# Reading a nanobody interface with a HicB-family protein, one substitution at a time

The target is a bacterial HicB-family protein, a predicted nuclease of the RNase H fold.

Target sequence: MNSYLHYKDYIGSVVFSEDDEVFHGKVIGIKDLLSFEGDSVSALIEDFHDAIDEYLEYCNENGKKPEKPFKGSFNVRIQPDLHRAAALAASASGKTLNAFVEDAIRLNIINTEQQ

Starting nanobody: QVQLVESGGGMVQPGGSLRLSCAASGFQFIVRSMSWVRRAPGKGPEWVSTISPGGIKTSYAESVEGRFTISRDNAKNTLYLQMNSLKPEDTALYYCAKGNPEKRGLRRAYWGQGTQVTVSS

Structure prediction before any mutation:
């Protein structure tokens, strides 16, 4: 079971710390360390929303574009022979390598969700 | 872990001035709003002032507006409260708080230990 929070296109992961008796988390998919915490579910969700709203306000006040997670571009490293096979299969199917890889990712996600 | 350590309190006569400081750690100070909250003897907590992450927006309780000035030094992770024209009614334990408790309610989980300010003849 995952414990994700969602707000304004940001995603936050959540962990409970028994030693500190606190829920805490981080916004994922961005480089900046953006954290939040709370001693109840309500307090945690409020702090998550506040962290993001205040981050956006900070960016606006300093003329900076907010970092957005999951821009659809990311780096992967795969075996060279798999890379070649994917490129050739994409070409044979009349697709760009990007389109071929995206379709493969989509299919894999669908198969995972059917379990 | 969030840590907030207040200092600068003391005894002062009516009309006097004090400057409170709050050293912050354990979170990204520069991207969070910060506030001062006070608790007078025998009373519940009262929001005093809030400052935005960039320091551009400030707000004050009506009882302190014009006399108190909130500021922050983001390079030093430090929040300040300049208190001028102090009155006996300002006697309280002053707490540094992460966030905006006027907006979200006065939750103690985000407060420091406080620094005592006593205004008396």
């Amino acid at each position: 079971m995952n414990s994700y929070l969602h707000y304004k296109d940001y995603i936050g992961s959540v962990v409970f710390s028994e030693d500190d008796e606190v829920f805490h988390g981080k916004v994922i998919g961005i480089k900046d360390l953006l954290s939040f915490e709370g001693d109840s579910v309500s307090a945690l969700i409020e702090d998550f929303h506040d962290a993001i709203d205040e981050y956006l306000e900070y960016c606006n006040e300093n003329g900076k574009k907010p970092e957005k997670p999951f821009k659809g571009s990311f780096n992967v490293r795969i075996q060279p022979d798999l890379h070649r096979a994917a490129a050739l299969a994409a070409s044979a199917s009349g697709k760009t390598l990007n389109a071929f890889v995206e379709d493969a990712i989509r299919l894999n996600i669908i198969n995972t969700e059917q379990q | 872990q969030v840590q907030l350590v207040e200092s600068g309190g003391g005894m002062v006569q009516p009309g006097g001035s004090l400057r409170l400081s709050c050293a912050a750690s354990g979170f990204q100070f520069i991207v969070r709003s910060m506030s001062w909250v006070r608790r007078a003897p025998g009373k519940g907590p009262e929001w005093v002032s809030t400052i935005s992450p960039g320091g551009i927006k400030t707000s004050y309780a009506e009882s302190v507006e014009g006399r108190f000035t909130i500021s922050r030094d983001n390079a030093k992770n430090t929040l300040y409260l300049q208190m001028n024209s102090l009155k006996p009614e300002d006697t309280a334990l002053y707490y540094c708080a992460k966030g905006n408790p006027e907006k979200r309610g006065l939750r103690r989980a985000y407060w420091g230990q406080g620094t005592q300010v006593t205004v008396s003849s």

The site is largely helical and strongly acidic. The target's E46, D47, D50, D53, E54, E57 and E61 lie along a helical stretch that also carries the aromatic Y55 and Y58, while a neighbouring loop and strand supply D32, L33, L34, S35 and E37.

All structures here are computer predictions, and effects on binding are estimated from them rather than measured. Numbering is sequential along each chain, without an antibody scheme. Each variant is made from, and compared with, the best design so far: the incumbent.

## 1. S52T

Q: What does S52T, which adds a methyl group in CDR2, do?

A: Predicted binding is unchanged. Serine only grazes the target's E57 and E61, and threonine grazes just E57. Elsewhere, binder Y110 loses its hydrogen bond to the backbone of target E37 at no evident cost. The starting design stays.

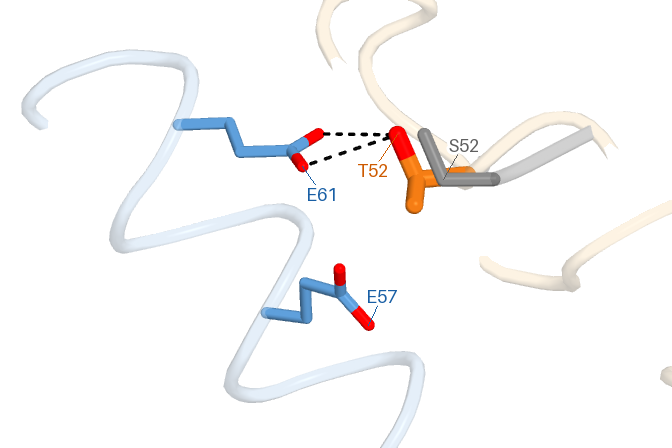
S52T is shown with the old side chain in gray, the new one in orange, and target E57 and E61 in blue. Each close-up shows one of several predicted models, with close polar atoms joined by dashes; the text counts only contacts that most of the models share.

## 2. G99D

Q: How does the CDR3 substitution G99D fare?

A: It comes out behind in the prediction. Glycine lightly touches target E54, whereas aspartate cannot be placed with confidence. Adding bulk and negative charge beside an acidic surface is a plausible cause.

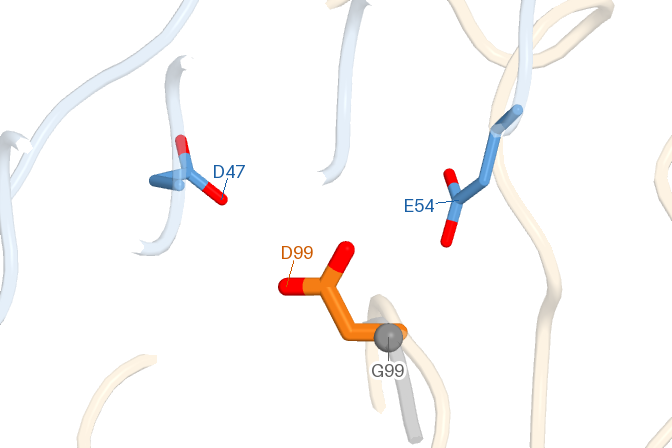
G99D is shown with target D47 and E54.

## 3. G54K

Q: What follows when G54K puts a lysine in CDR2?

A: The modelled interaction gets weaker. Glycine sits just within reach of target E61, and the lysine variant has no reliable pose. Its charge should suit a glutamate, so the trouble may be limited room or lost backbone flexibility.

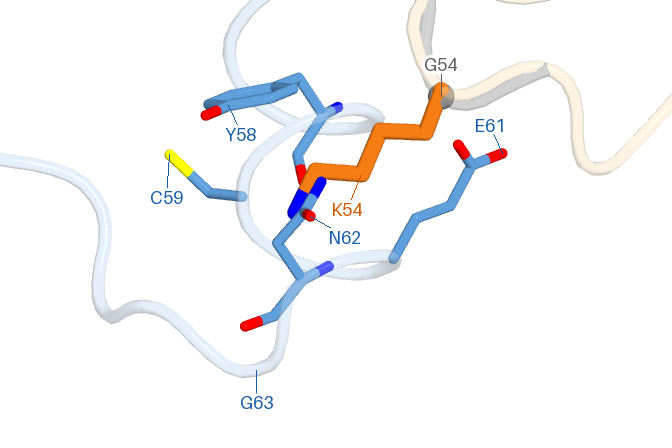
G54K is laid onto the earlier design's pose, with target Y58, E61 and N62.

## 4. Y110R

Q: What is the effect of Y110R, at the end of CDR3?

A: Predicted binding is improved, and this variant becomes the incumbent. Tyrosine lies against target E37 and hydrogen-bonds to its backbone. Arginine instead forms a salt bridge with E37, while binder K98 loses its own bridge to that residue. A flexible polar side chain may suit this acidic spot better than a ring.

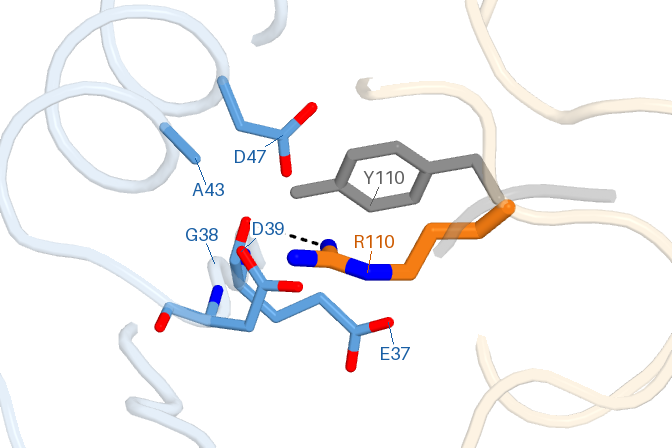
Y110R is shown with target E37, D39 and D47.

## 5. S33Y

Q: How does CDR1 respond to S33Y?

A: The modelled interaction gets stronger, so Y33 is carried forward. Serine hydrogen-bonds to target E54 through both backbone and side chain. Tyrosine keeps the backbone bond, rests against target E54 and E57, and hydrogen-bonds to E57. Its longer reach probably helps, though neighbours shift too: binder V31 contacts target Y55, and target E61 trades a backbone hydrogen bond from binder G54 for a salt bridge with binder K57.

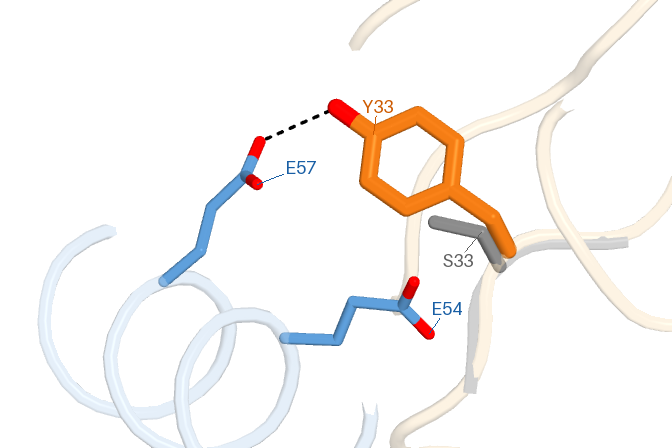
S33Y is shown with target E54 and E57.

## 6. R104V

Q: What happens when R104V shortens a CDR3 side chain?

A: Predicted binding is sharply reduced. Arginine leans on target E46 and forms a salt bridge with D50. Valine keeps only the E46 contact, and binder K103 also loses its bridge to D50, leaving that aspartate without either partner.

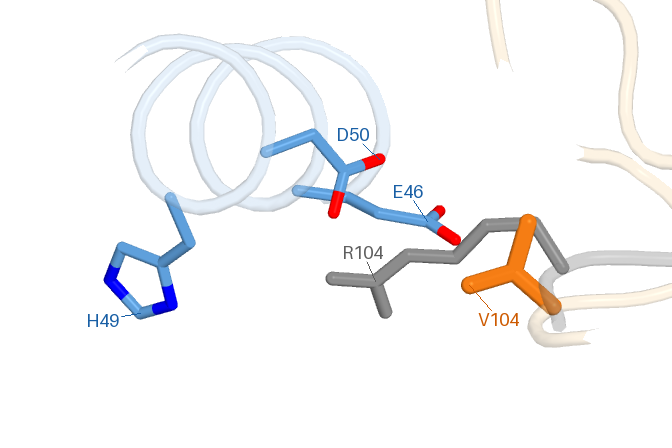
R104V is shown with target E46, H49 and D50.

## 7. R104Y

Q: What about an aromatic residue there, R104Y?

A: This is predicted to be neutral, and arginine stays. Tyrosine only brushes target D50, and the same two salt bridges disappear as with valine. Lost charge alone therefore cannot explain valine's result. Side-chain size or shape may matter, but the contacts do not settle it.

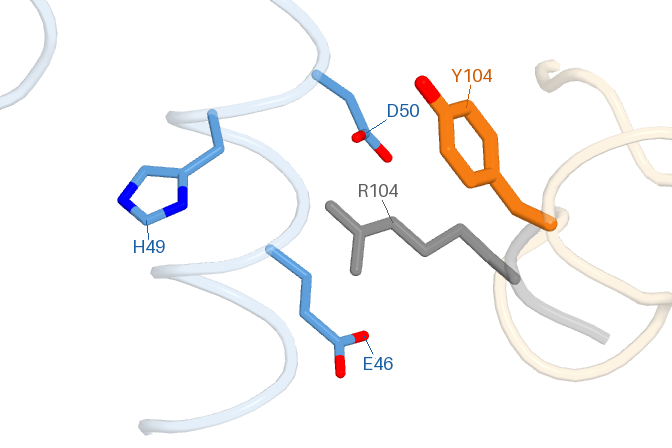
R104Y is shown with target E46, H49 and D50.

## 8. I30M

Q: Does I30M in CDR1 make a difference?

A: The variant comes out level in the prediction, so the incumbent holds. Isoleucine and methionine both lie against target Y58, suggesting that a branched or an unbranched hydrophobic side chain can serve.

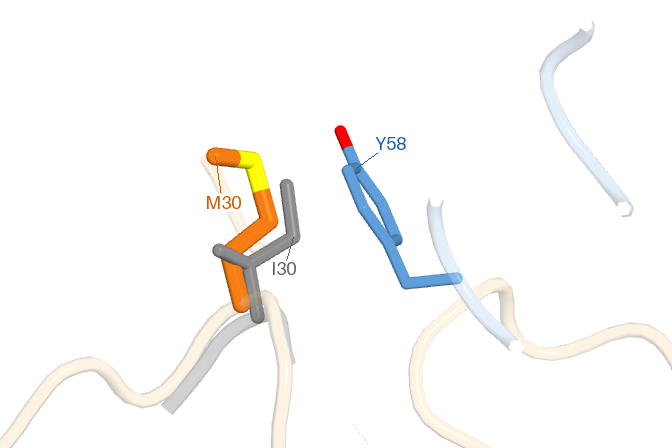
I30M is shown with target Y58.

## 9. I30F

Q: How does I30F, a ring at the same position, compare?

A: Predicted binding is essentially unchanged, and isoleucine remains. Phenylalanine meets the same target residue, Y58, and its extra surface finds no new partner. Binder K57 loses its salt bridge to target E61 without an apparent penalty.

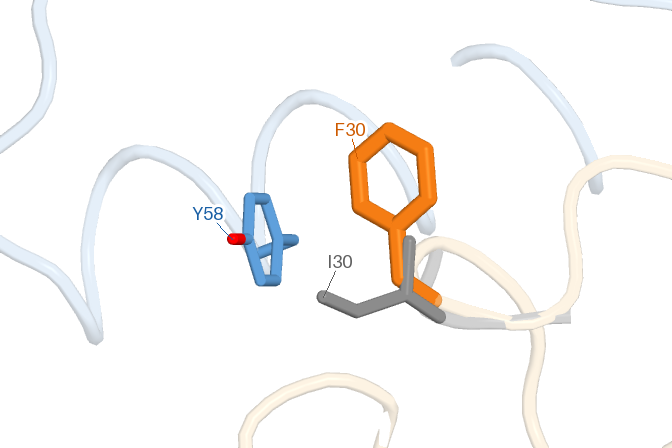
I30F is shown with target Y58.

## 10. P53H

Q: What comes of P53H in CDR2?

A: It is predicted to be strongly deleterious. Proline sits against the ring of target Y58, while histidine yields no dependable pose. Proline is compact and restricts the backbone, and either property could be important to this loop's fit.

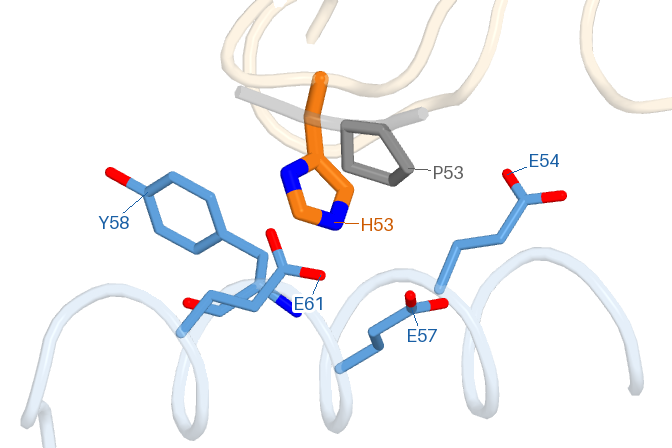
P53H is shown with target E54, E57, Y58 and E61.

## 11. P53R

Q: And a positive charge at that position, P53R?

A: The variant falls far behind in the prediction. Proline's contact with target Y58 gives way to an uncertain placement, despite the acidic residues nearby. As with histidine, the likely problem is the loss of proline's shape.

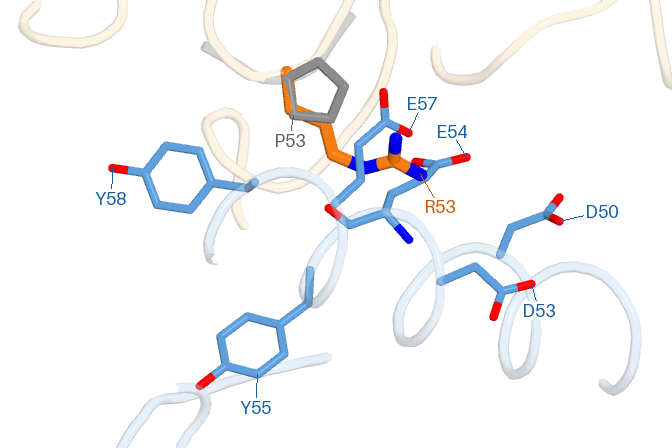
P53R is laid onto the earlier design's pose, with target E54, E57 and Y58.

## 12. V31F

Q: What does enlarging a CDR1 side chain with V31F do?

A: It is predicted to be beneficial, and F31 joins the incumbent. Valine contacts target Y55 and Y58. Phenylalanine keeps both and also reaches D32 and L34, apparently filling space between the helix and the adjacent loop and strand. The gain comes even though binder K57 loses its salt bridge to target E61.

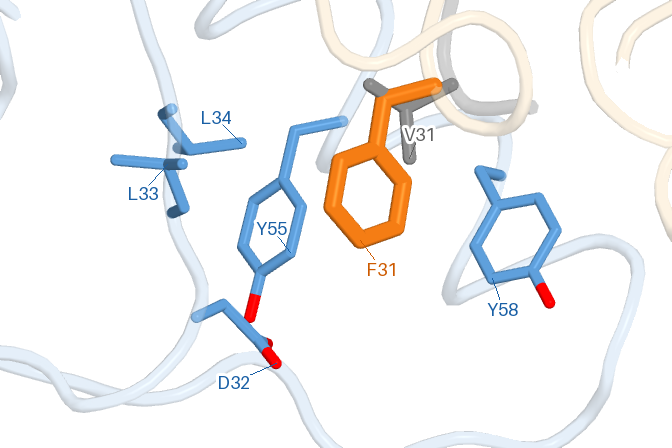
V31F is shown with target D32, L34, Y55 and Y58.

## 13. R32M

Q: How does R32M, next along CDR1, turn out?

A: The modelled interaction gets much weaker. Arginine forms salt bridges with target D47 and E54 and lies across A51 between them. Methionine is also long but is uncharged, and its position is unresolved. Arginine probably anchors the loop by spanning two turns of the helix.

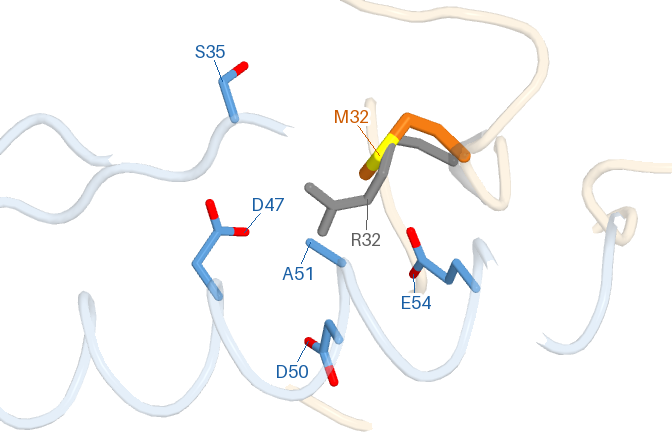
R32M is shown with target D47, A51 and E54.

## 14. R104V

Q: What does R104V do now that the binder carries F31?

A: Predicted binding is reduced. In this incumbent, arginine forms salt bridges with both target E46 and D50, while valine makes no consistent contact. Binder K103 also loses its bridges to target D50 and D53, and binder R108 its hydrogen bond to target S42. A new backbone hydrogen bond from framework V2 to target E37 does not appear to offset this loosening of CDR3.

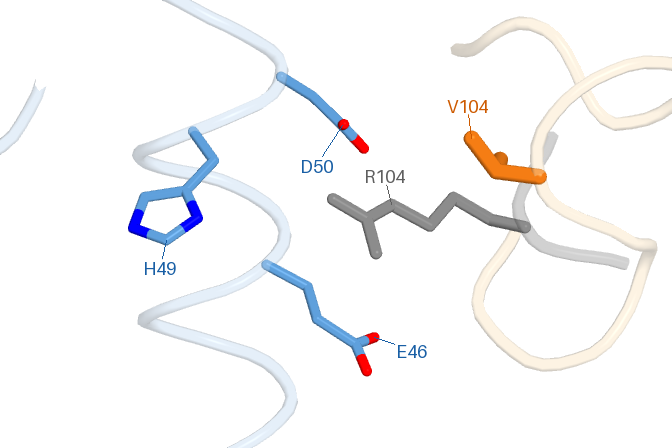
R104V is shown with target E46, H49 and D50.

## 15. R110N

Q: What results from R110N, a shorter, uncharged residue in CDR3?

A: The modelled interaction is about as strong as before, and arginine is kept. Its salt bridge to target E37 becomes a glancing contact with asparagine. Binder R108 lets go of target S42, A43 and E46, while binder R107 picks up a bridge to E46. The E37 bridge thus looks dispensable, and the earlier gain may owe something to removing tyrosine.

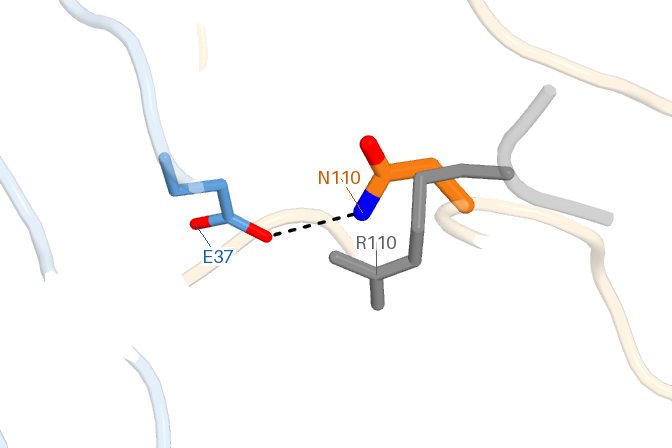
R110N is shown with target E37.

## 16. G54L

Q: How does CDR2 take the hydrophobic substitution G54L?

A: It comes out far behind in the prediction. In the incumbent, glycine's backbone hydrogen-bonds to target E61. Leucine loses that bond and presses against target Y58, E61 and N62. Touching more residues is no advantage here, perhaps because the bulk crowds the loop's approach to the helix.

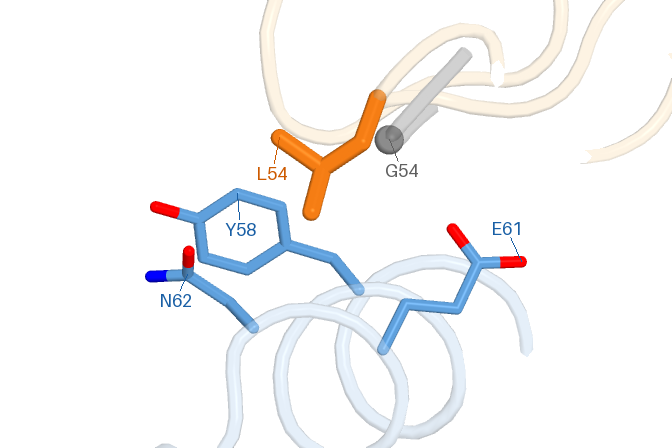
G54L is shown with target Y58, E61 and N62.

## 17. G54S

Q: What about serine at that position, G54S?

A: It is predicted to be neutral, so glycine stays. Serine contacts target Y58 and E61 and replaces the backbone hydrogen bond to E61 with one from its side chain. Alongside lysine and leucine, this suggests that the position needs a small residue, though not necessarily glycine.

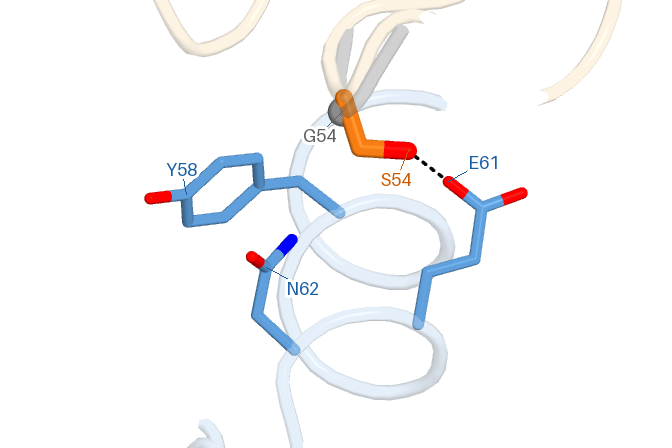
G54S is shown with target Y58, E61 and N62.

## 18. I30P

Q: What happens when I30P introduces a proline into CDR1?

A: Predicted binding is about the same, and the incumbent stands. Isoleucine's packing against target Y58 dwindles to a light touch with proline, which suggests that this particular contact contributes little.

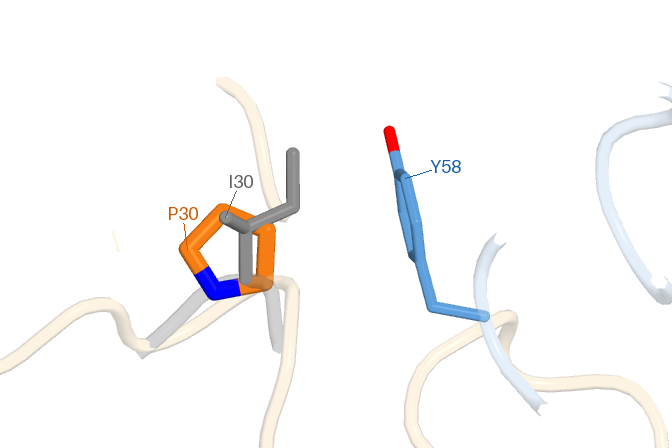
I30P is shown with target Y58.

## The resulting design

The best design is variant 12, which combines Y110R, S33Y and V31F. It comes out far ahead of the start in the prediction, and its interface is modelled with moderate confidence.

Final nanobody: QVQLVESGGGMVQPGGSLRLSCAASGFQFIFRYMSWVRRAPGKGPEWVSTISPGGIKTSYAESVEGRFTISRDNAKNTLYLQMNSLKPEDTALYYCAKGNPEKRGLRRARWGQGTQVTVSS

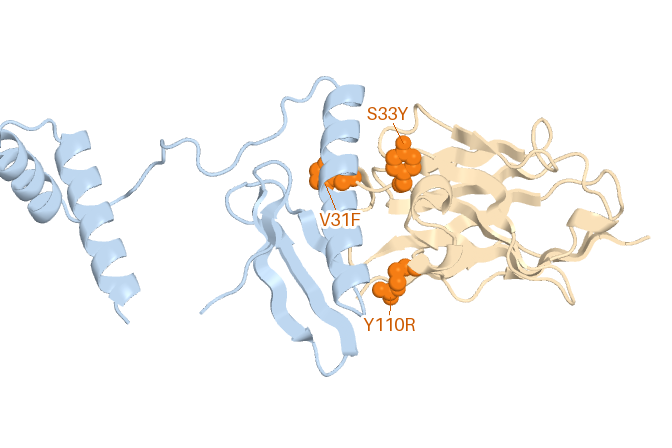
The whole complex shows the target in pale blue and the binder in pale orange, with the substituted side chains F31, Y33 and R110 as orange spheres.

## What this target wants from a binder

The predictions favor aromatic packing around a positively charged anchor in CDR1. Binder R32 pairs with target D47 and E54. On one side, F31 reaches target D32, L34, Y55 and Y58, and on the other, Y33 combines packing and hydrogen bonding at E54 and E57. Binder position 30 is permissive, accepting methionine, phenylalanine or proline.

In CDR2, they favor compact residues against target Y58 and E61: proline at position 53, and glycine or serine at 54. In CDR3, basic side chains line the acidic surface, although not every salt bridge is needed. Arginine or tyrosine serves at 104, and arginine or asparagine at 110.

The changes to avoid in the binder, on this computed evidence, are giving up R32 or P53, adding bulk at 54, placing aspartate at 99 and shrinking 104 to valine. Even against so acidic a site, positive charge appears useful only where the side chain fits.